# Mutating a minibinder against an aryl-sulfate sulfotransferase

The binder covered a mostly helical surface of an aryl-sulfate sulfotransferase sequence from Alphaproteobacteria, where leucines and a phenylalanine lay among charged side chains. The 80-residue minibinder met this surface with its third and fourth helices.

Target sequence: MIRKHSISLHGHRTSFSLEDAFWQEIRTIADHRQMPIASLIAEIDSNRRPDCNLSSALRLYVLDWLKGTLAS

Starting binder: MSIIARFIRIFARLERRNGRRGREAIEIIERYAGSIEKLLEAFRRFFLRLEEENEEDEEESEFFTAILSFLKAFRRLQNA

The two are predicted to dock like this:
Amino acid sequence: MIRKHSISLHGHRTSFSLEDAFWQEIRTIADHRQMPIASLIAEIDSNRRPDCNLSSALRLYVLDWLKGTLAS
Amino acid sequence: MSIIARFIRIFARLERRNGRRGREAIEIIERYAGSIEKLLEAFRRFFLRLEEENEEDEEESEFFTAILSFLKAFRRLQNA
């Protein structure tokens, strides 16, 4: 299920839509990194390419996190 | 029933209206079934392609969710 989220980033309100499964992973990652979820999303937003919307950047971040946490 | 067989069936169901996206997902699974790292890399490229197509949010969302579920399930098996 996809849901709309609204948060304050860099002093202005930002909205995006994200599937529940990806949202839950973002929350889990923020907890693991011991940072507020808004701070994590701001970091992802600041690092995304201009042609990549925030929702897309969040999905890719989740995949990249999964890749980076592969056990060896 | 294996994780591979289960998700091939799921992706086959998702392809009923378009066909191409489901077939591509199945091909990725079949080709890279031996490596979670290659699966993640291939599905990352698939995500980028879906987003560039900019077609229907609901169908794309179903593919995104199914792919994430598959990768998490497959990763869990490698860590067991």

All structures and binding effects here were computed, and none was tested by experiment. Each round mutated the parent sequence, the best binder so far, and its mutations were discarded unless they improved on it. Mutated positions belong to the binder, and their contact partners to the target.

## Round 1

When leucine 48 to alanine, glutamate 51 to serine and serine 61 to alanine were introduced, the predicted complex was weaker. On helix 3, Ala48 still touched target Leu60, but Ser51 lost glutamate's salt bridge to Arg59 and hydrogen bond to Ser56. On helix 4, Ala61 traded a hydrogen bond with Glu19 for packing against Ile2. The lost polar pairings were a plausible cause.

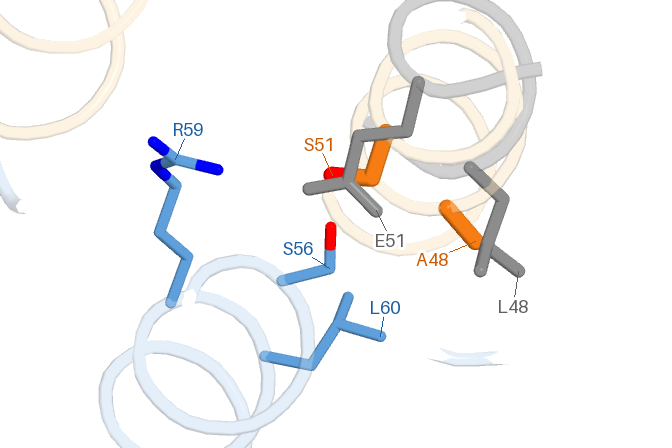
Glutamate 51 to serine and leucine 48 to alanine near target Ser56, Arg59 and Leu60, with old side chains gray, new ones orange and target residues blue. In every panel, a dashed line is a polar contact in that particular model; the text goes by what most predictions agree on, which may be fewer bonds.

## Round 2

Once isoleucine 3 to valine, glutamate 55 to aspartate and phenylalanine 74 to valine were made, the modelled grip loosened. These positions, in helix 1, a loop and helix 4, had no steady target contact before or after. Binder Leu40 and Arg44 each lost a leucine contact, so the effect may have been indirect.

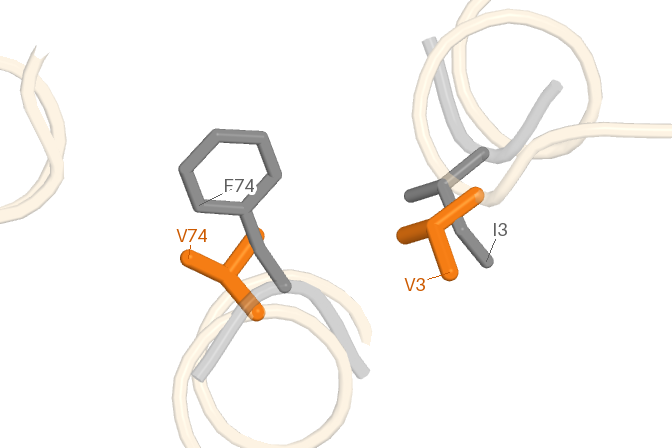
Isoleucine 3 to valine and phenylalanine 74 to valine, with no target residue close enough to draw.

## Round 3

Phenylalanine 47 to tyrosine with leucine 48 to methionine was expected to weaken binding greatly. On helix 3, Phe47 had packed against target Phe22, Arg59, Leu60 and Leu63, and Leu48 against Leu60. The variant could not be placed reliably, but a hydroxyl may be costly in such nonpolar surroundings.

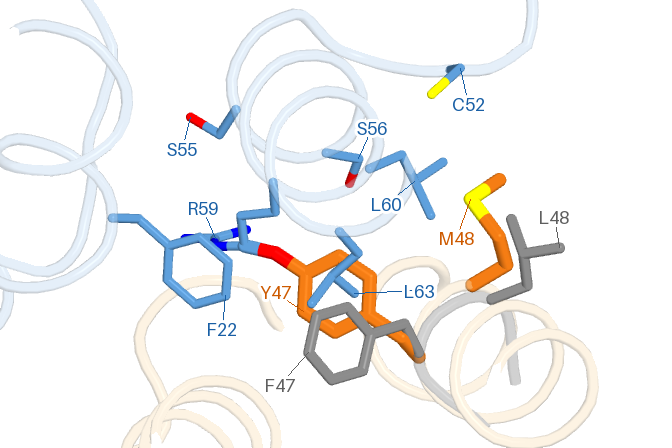
Phenylalanine 47 to tyrosine and leucine 48 to methionine, with target residues including Phe22, Leu60 and Leu63.

## Round 4

Introducing leucine 40 to alanine, phenylalanine 47 to leucine and leucine 71 to isoleucine gave a predicted decline in binding. Ala40, on helix 3, kept target Lys67 but lost Leu66 and Leu70, while Leu47 reached only Leu60. Ile71, on helix 4, packed more firmly against Leu66, apparently too little to offset two smaller side chains.

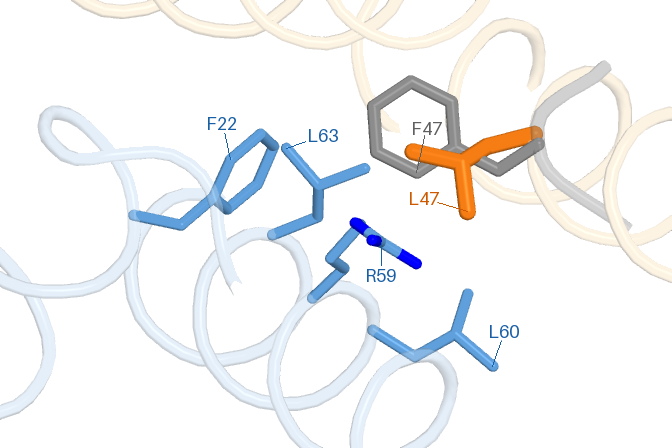
Phenylalanine 47 to leucine beside target Phe22, Arg59, Leu60 and Leu63.

## Round 5

With isoleucine 36 to leucine and leucine 71 to aspartate, the computed complex was far weaker. Ile36, on helix 3, had rested on target Leu70, and Leu71 had grazed Leu63 and Leu66. No dependable binding mode emerged, perhaps because aspartate put a charge beside those leucines.

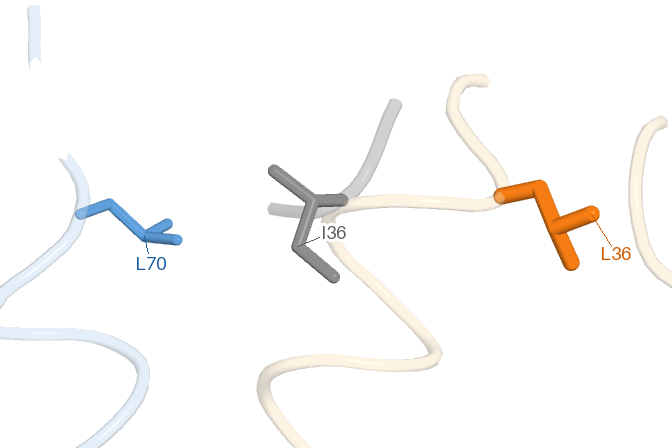
Isoleucine 36 to leucine near target Leu70, with the variant overlaid on the parent's pose.

## Round 6

After alanine 25 to valine, leucine 40 to phenylalanine and glutamate 55 to aspartate, the binder was predicted to grip more tightly. Phe40 kept leucine's contacts with target Leu66, Lys67 and Leu70 and added Leu63. Positions 25, in helix 2, and 55 stayed clear of the target. The ring's broader coverage was the likeliest reason, though it was not tested alone. All three mutations entered the parent sequence.

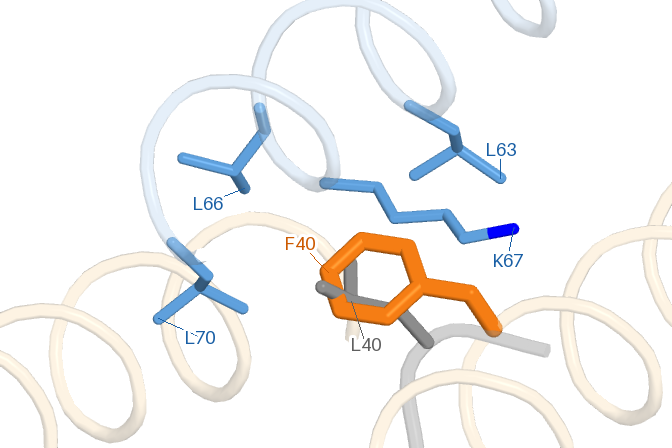
Leucine 40 to phenylalanine beside target Leu63, Leu66, Lys67 and Leu70.

## Round 7

Serine 61 to alanine, phenylalanine 74 to valine and glutamine 78 to alanine, all on helix 4, were expected to leave binding about as it was. Ala61 again exchanged target Glu19 for Ile2, and positions 74 and 78 drew back from Leu70. Binder Asn79 gained backbone hydrogen bonds to Thr69 and Ala71, possibly compensating. The parent sequence was kept.

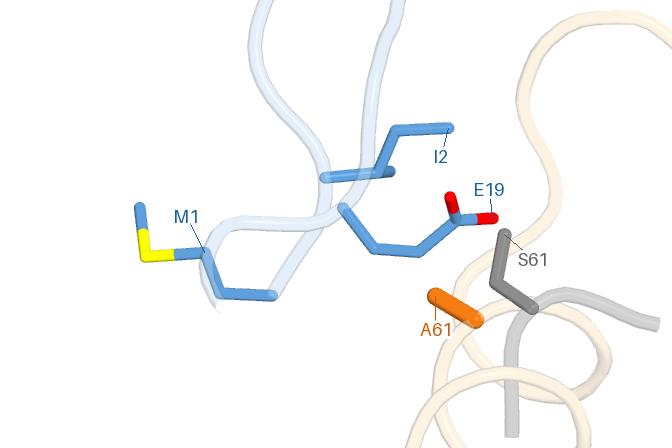
Serine 61 to alanine near target Met1, Ile2 and Glu19.

## Round 8

Introducing phenylalanine 47 to tyrosine, phenylalanine 64 to methionine and asparagine 79 to glutamine brought a steep decline in predicted binding. Tyr47 lost target Arg59 and Leu60, while Met64, on helix 4, kept Phe22 and Arg59 but lost Glu19. Gln79 only brushed Thr69. Disturbing both rings around target Phe22 probably mattered most.

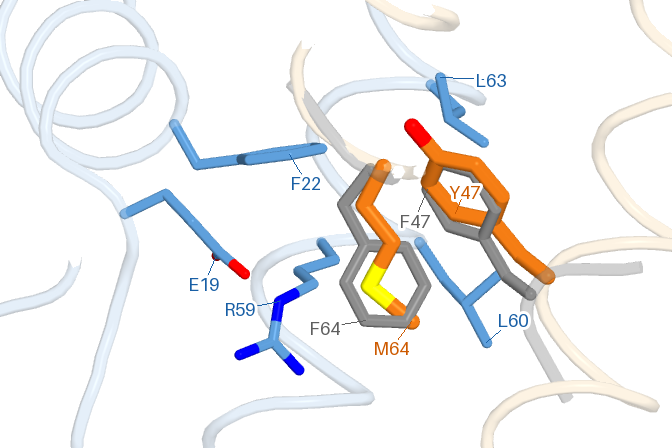
Phenylalanine 47 to tyrosine and phenylalanine 64 to methionine around target Glu19, Phe22, Arg59, Leu60 and Leu63.

## Round 9

When glutamate 56 to asparagine and leucine 68 to isoleucine were introduced, the modelled complex was weaker. Loop residue 56 lost its hydrogen bond to target Ser17. On helix 4, Ile68 kept Phe22 but shifted from Ala21 toward Val62 and Leu66. Either the missing bond or the altered branching could have been responsible.

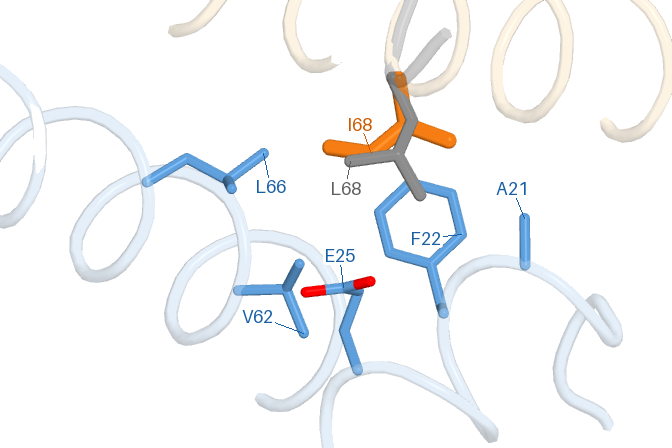
Leucine 68 to isoleucine among target Ala21, Phe22, Glu25, Val62 and Leu66.

## Round 10

Once isoleucine 28 to alanine and lysine 38 to alanine were made, the predicted grip was much looser. Neither position, on helices 2 and 3 respectively, held a steady target contact in either form. The contacts did not explain this result, although Ile28 may have supported the binder's fold.

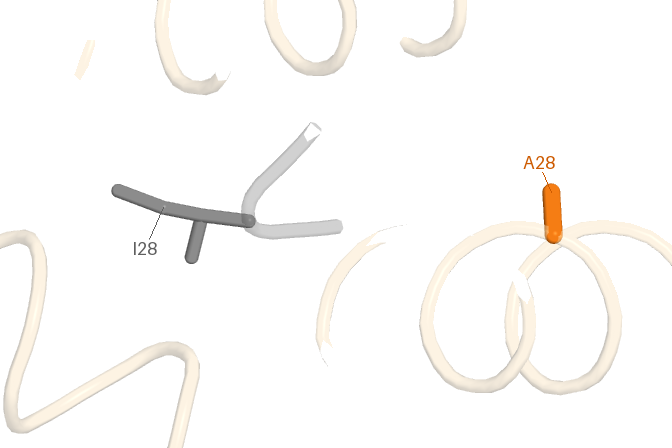
Isoleucine 28 to alanine, with the parent overlaid on the variant's pose and no target residue close enough to draw.

## Round 11

Tyrosine 32 to serine with phenylalanine 43 to isoleucine was expected to weaken binding sharply. Position 32, on helix 2, stayed off the target. On helix 3, Ile43 packed against target Leu63, which Phe43 had only skimmed, but binder Phe47 lost that leucine and Arg75 lost its hydrogen bond to Thr69. The two aromatics may have braced the binding helices.

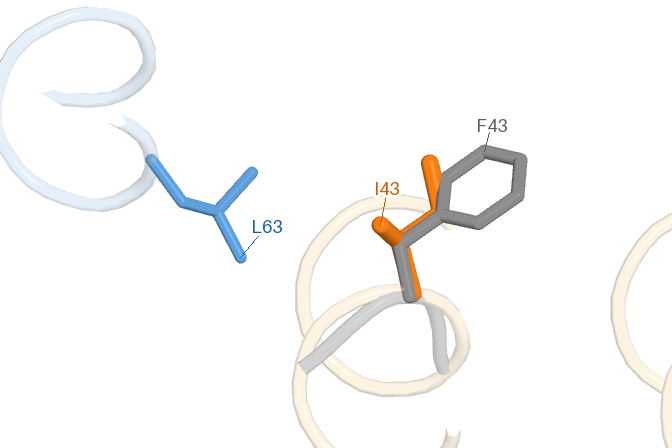
Phenylalanine 43 to isoleucine beside target Leu63.

## Round 12

Introducing phenylalanine 43 to tyrosine, phenylalanine 64 to aspartate and lysine 72 to leucine produced a large predicted decline. Phe43 had lain near target Leu63, Phe64 had covered Glu19, Phe22 and Arg59, and Lys72, on helix 4, had touched Leu66 and paired with Glu25. The variant's placement was uncertain, but an acid near Glu19 and the removal of Glu25's charge partner both looked unfavorable.

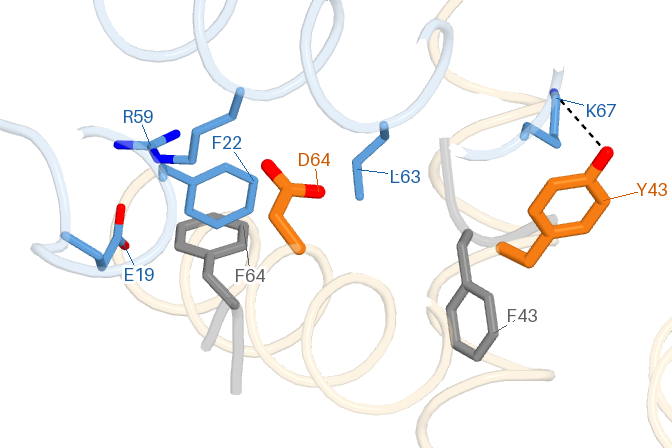
Phenylalanine 64 to aspartate and phenylalanine 43 to tyrosine, with target Glu19, Phe22, Arg59, Leu63 and Lys67.

## Round 13

With phenylalanine 40 to tyrosine, arginine 44 to lysine and leucine 68 to methionine, the computed complex was weaker. Tyr40 lost target Leu70. Lys44, on helix 3, kept the salt bridge to Asp64 but moved from Leu60 to Leu63. Met68 added Glu25 and Leu66, so wider contact did not guarantee a better prediction.

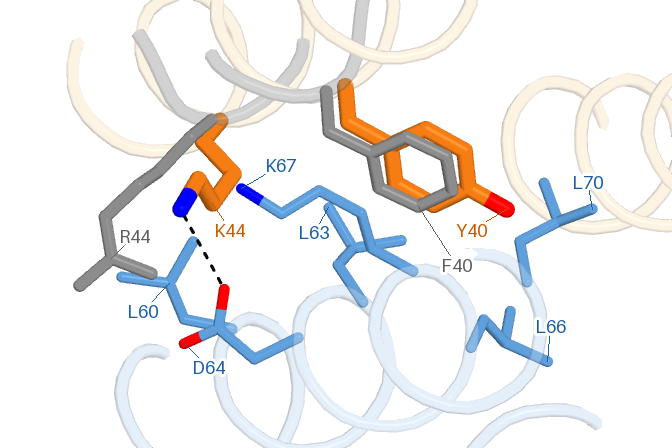
Phenylalanine 40 to tyrosine and arginine 44 to lysine, with target residues including Leu60, Asp64 and Leu70.

## Round 14

After isoleucine 36 to valine and phenylalanine 64 to asparagine, the modelled grip slackened. Val36 still touched target Leu70. Asn64 hydrogen-bonded to Glu19, which binder Ser61 no longer did, and gave up Phe22 and Arg59. A small amide seemed a poor substitute for the ring's packing.

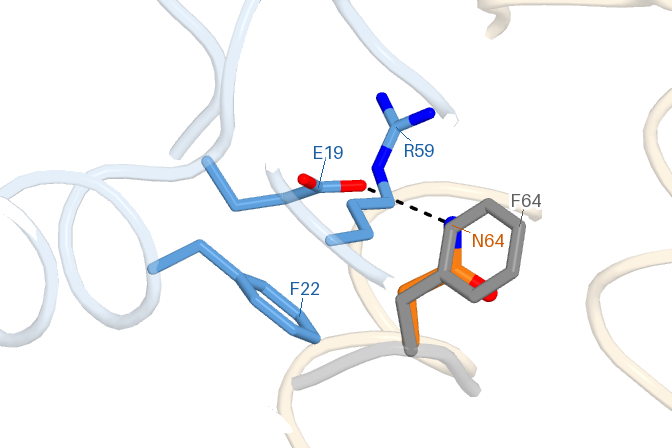
Phenylalanine 64 to asparagine beside target Glu19, Phe22 and Arg59.

## Round 15

Glutamate 37 to alanine, arginine 44 to glutamate and phenylalanine 47 to tyrosine were expected to weaken binding severely. These helix 3 mutations removed the salt-bridge partners of target Lys67 and Asp64 and again put a hydroxyl on the central ring. No trustworthy pose was found, so repulsion between binder Glu44 and target Asp64 remained a conjecture.

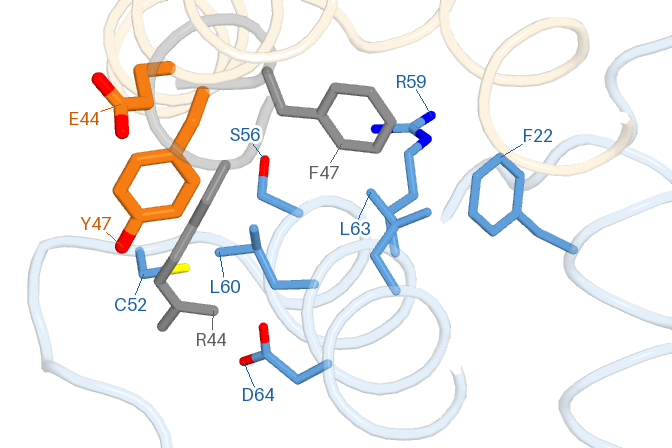
Phenylalanine 47 to tyrosine and arginine 44 to glutamate, with target residues including Phe22, Leu60, Leu63 and Asp64.

## Round 16

Introducing phenylalanine 40 to methionine, phenylalanine 64 to glutamate and arginine 75 to isoleucine led to a large fall in predicted binding. Met40 lost target Leu63 and Leu70. Glu64 formed a salt bridge with Arg59 but sat close to the like-charged Glu19, a probable penalty. On helix 4, Ile75 kept Leu70 while losing Leu66 and the hydrogen bond to Thr69.

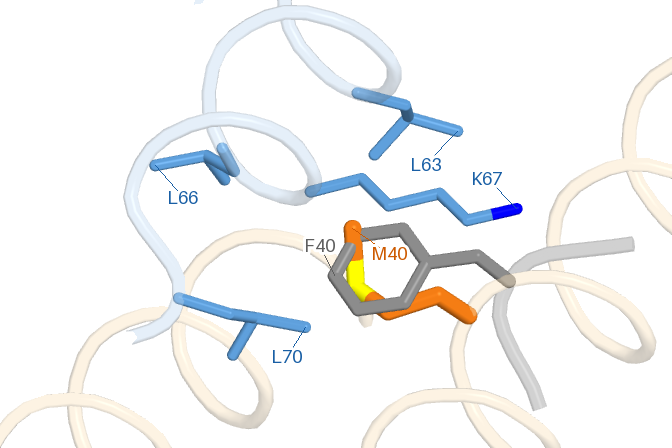
Phenylalanine 40 to methionine beside target Leu63, Leu66, Lys67 and Leu70.

## Round 17

When leucine 48 to alanine and arginine 75 to isoleucine were introduced, the predicted complex was tighter. Ala48 let go of target Leu60. Ile75 gave up the Thr69 hydrogen bond but packed against Leu66 and Leu70, which may suit a nonpolar side chain. Binder Asn79 gained backbone hydrogen bonds to Thr69 and Ala71, while Phe40 lost Leu70. Both mutations joined the parent sequence, which suggested that their companions had caused the declines in rounds 1 and 16.

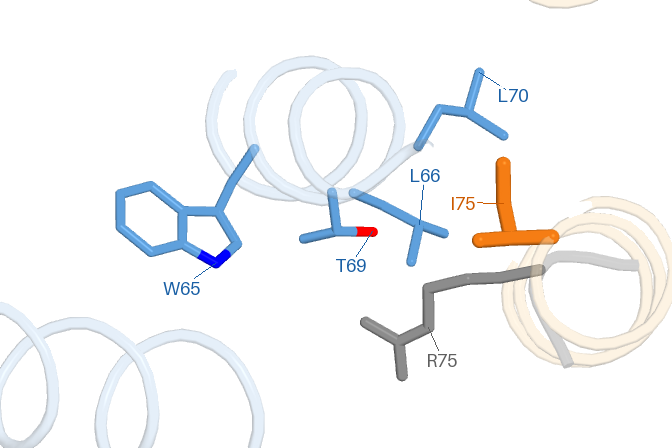
Arginine 75 to isoleucine near target Trp65, Leu66, Thr69 and Leu70.

## Round 18

Once glutamate 51 to glutamine, phenylalanine 64 to leucine and isoleucine 75 to leucine were made, the computed grip was looser. Gln51 hydrogen-bonded to target Ser56 and Arg59 but lacked the charge for a salt bridge. Leu64 lost Glu19, while Leu75 kept isoleucine's partners. Binder Glu37 also parted from Lys67, so lost charge pairing may have contributed.

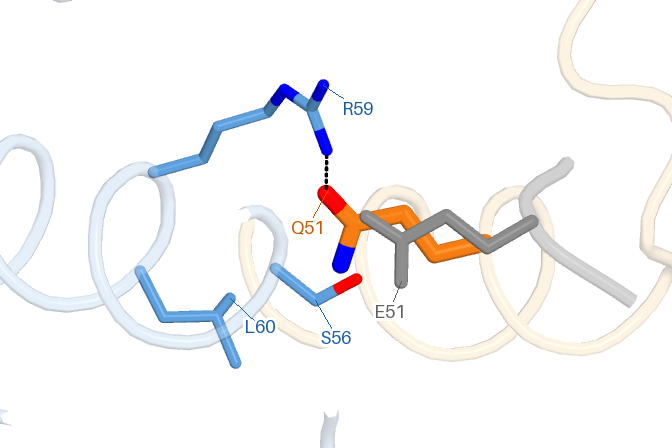
Glutamate 51 to glutamine beside target Ser56, Arg59 and Leu60.

## Round 19

Glutamate 51 to serine with asparagine 79 to phenylalanine was expected to weaken binding. Ser51 hydrogen-bonded to target Ser56 but lost Arg59. Phe79 still touched Leu70, but its ring could not replace asparagine's hydrogen bonds to the Thr69 and Ala71 backbone. Both polar losses were plausible causes.

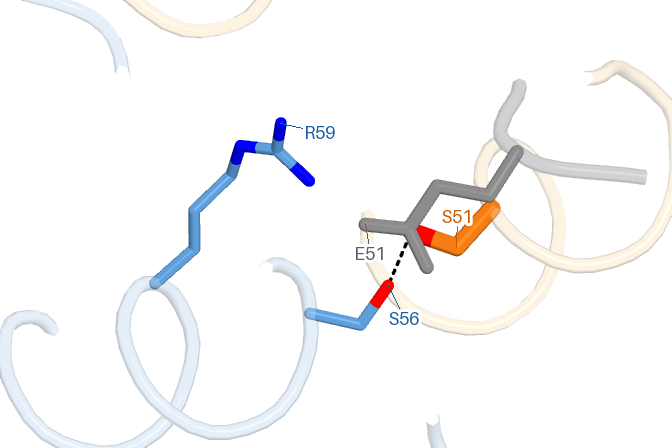
Glutamate 51 to serine beside target Ser56 and Arg59.

## What the predictions favored

The best design came from round 17 and had a confidently modelled interface. It carried alanine 25 to valine, leucine 40 to phenylalanine, leucine 48 to alanine, glutamate 55 to aspartate and arginine 75 to isoleucine.

Final binder: MSIIARFIRIFARLERRNGRRGREVIEIIERYAGSIEKLFEAFRRFFARLEEENDEDEEESEFFTAILSFLKAFIRLQNA

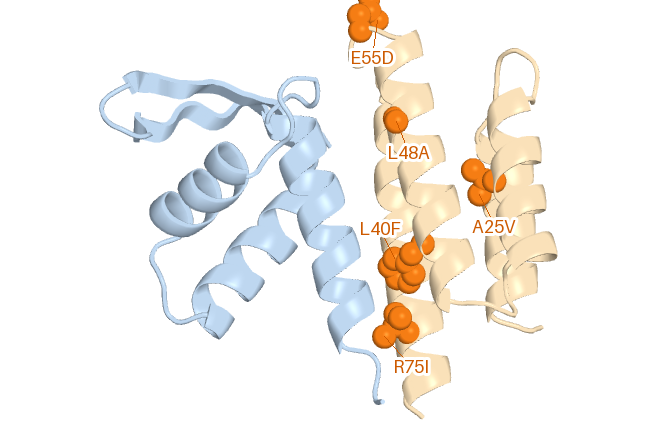
The final complex, with the target pale blue, the binder pale orange and side chains that differ from the start as orange spheres.

No mutation was tested alone, so these preferences were inferred. The predictions favored a nonpolar center, with binder Phe47 and Phe64 around target Phe22, Leu68 against Ala21 and Phe22, Phe40 over Leu63 and Leu66, and Ile36 and Ile75 on Leu70.

Around it they favored complementary charges: binder Glu37 with target Lys67, Arg44 with Asp64, Glu51 with Arg59 and Lys72 with Glu25. Binder Asn79 added hydrogen bonds to the target backbone, while positions 48 and 61 tolerated alanine in some combinations.

The changes to avoid, judging by the predictions, were tyrosine at binder position 47, replacement of Phe64, loss of the charge at 51, acids at 44, 64 or 71, and trimming of large residues such as Ile28 and Tyr32, even though those two made no steady contact with the target.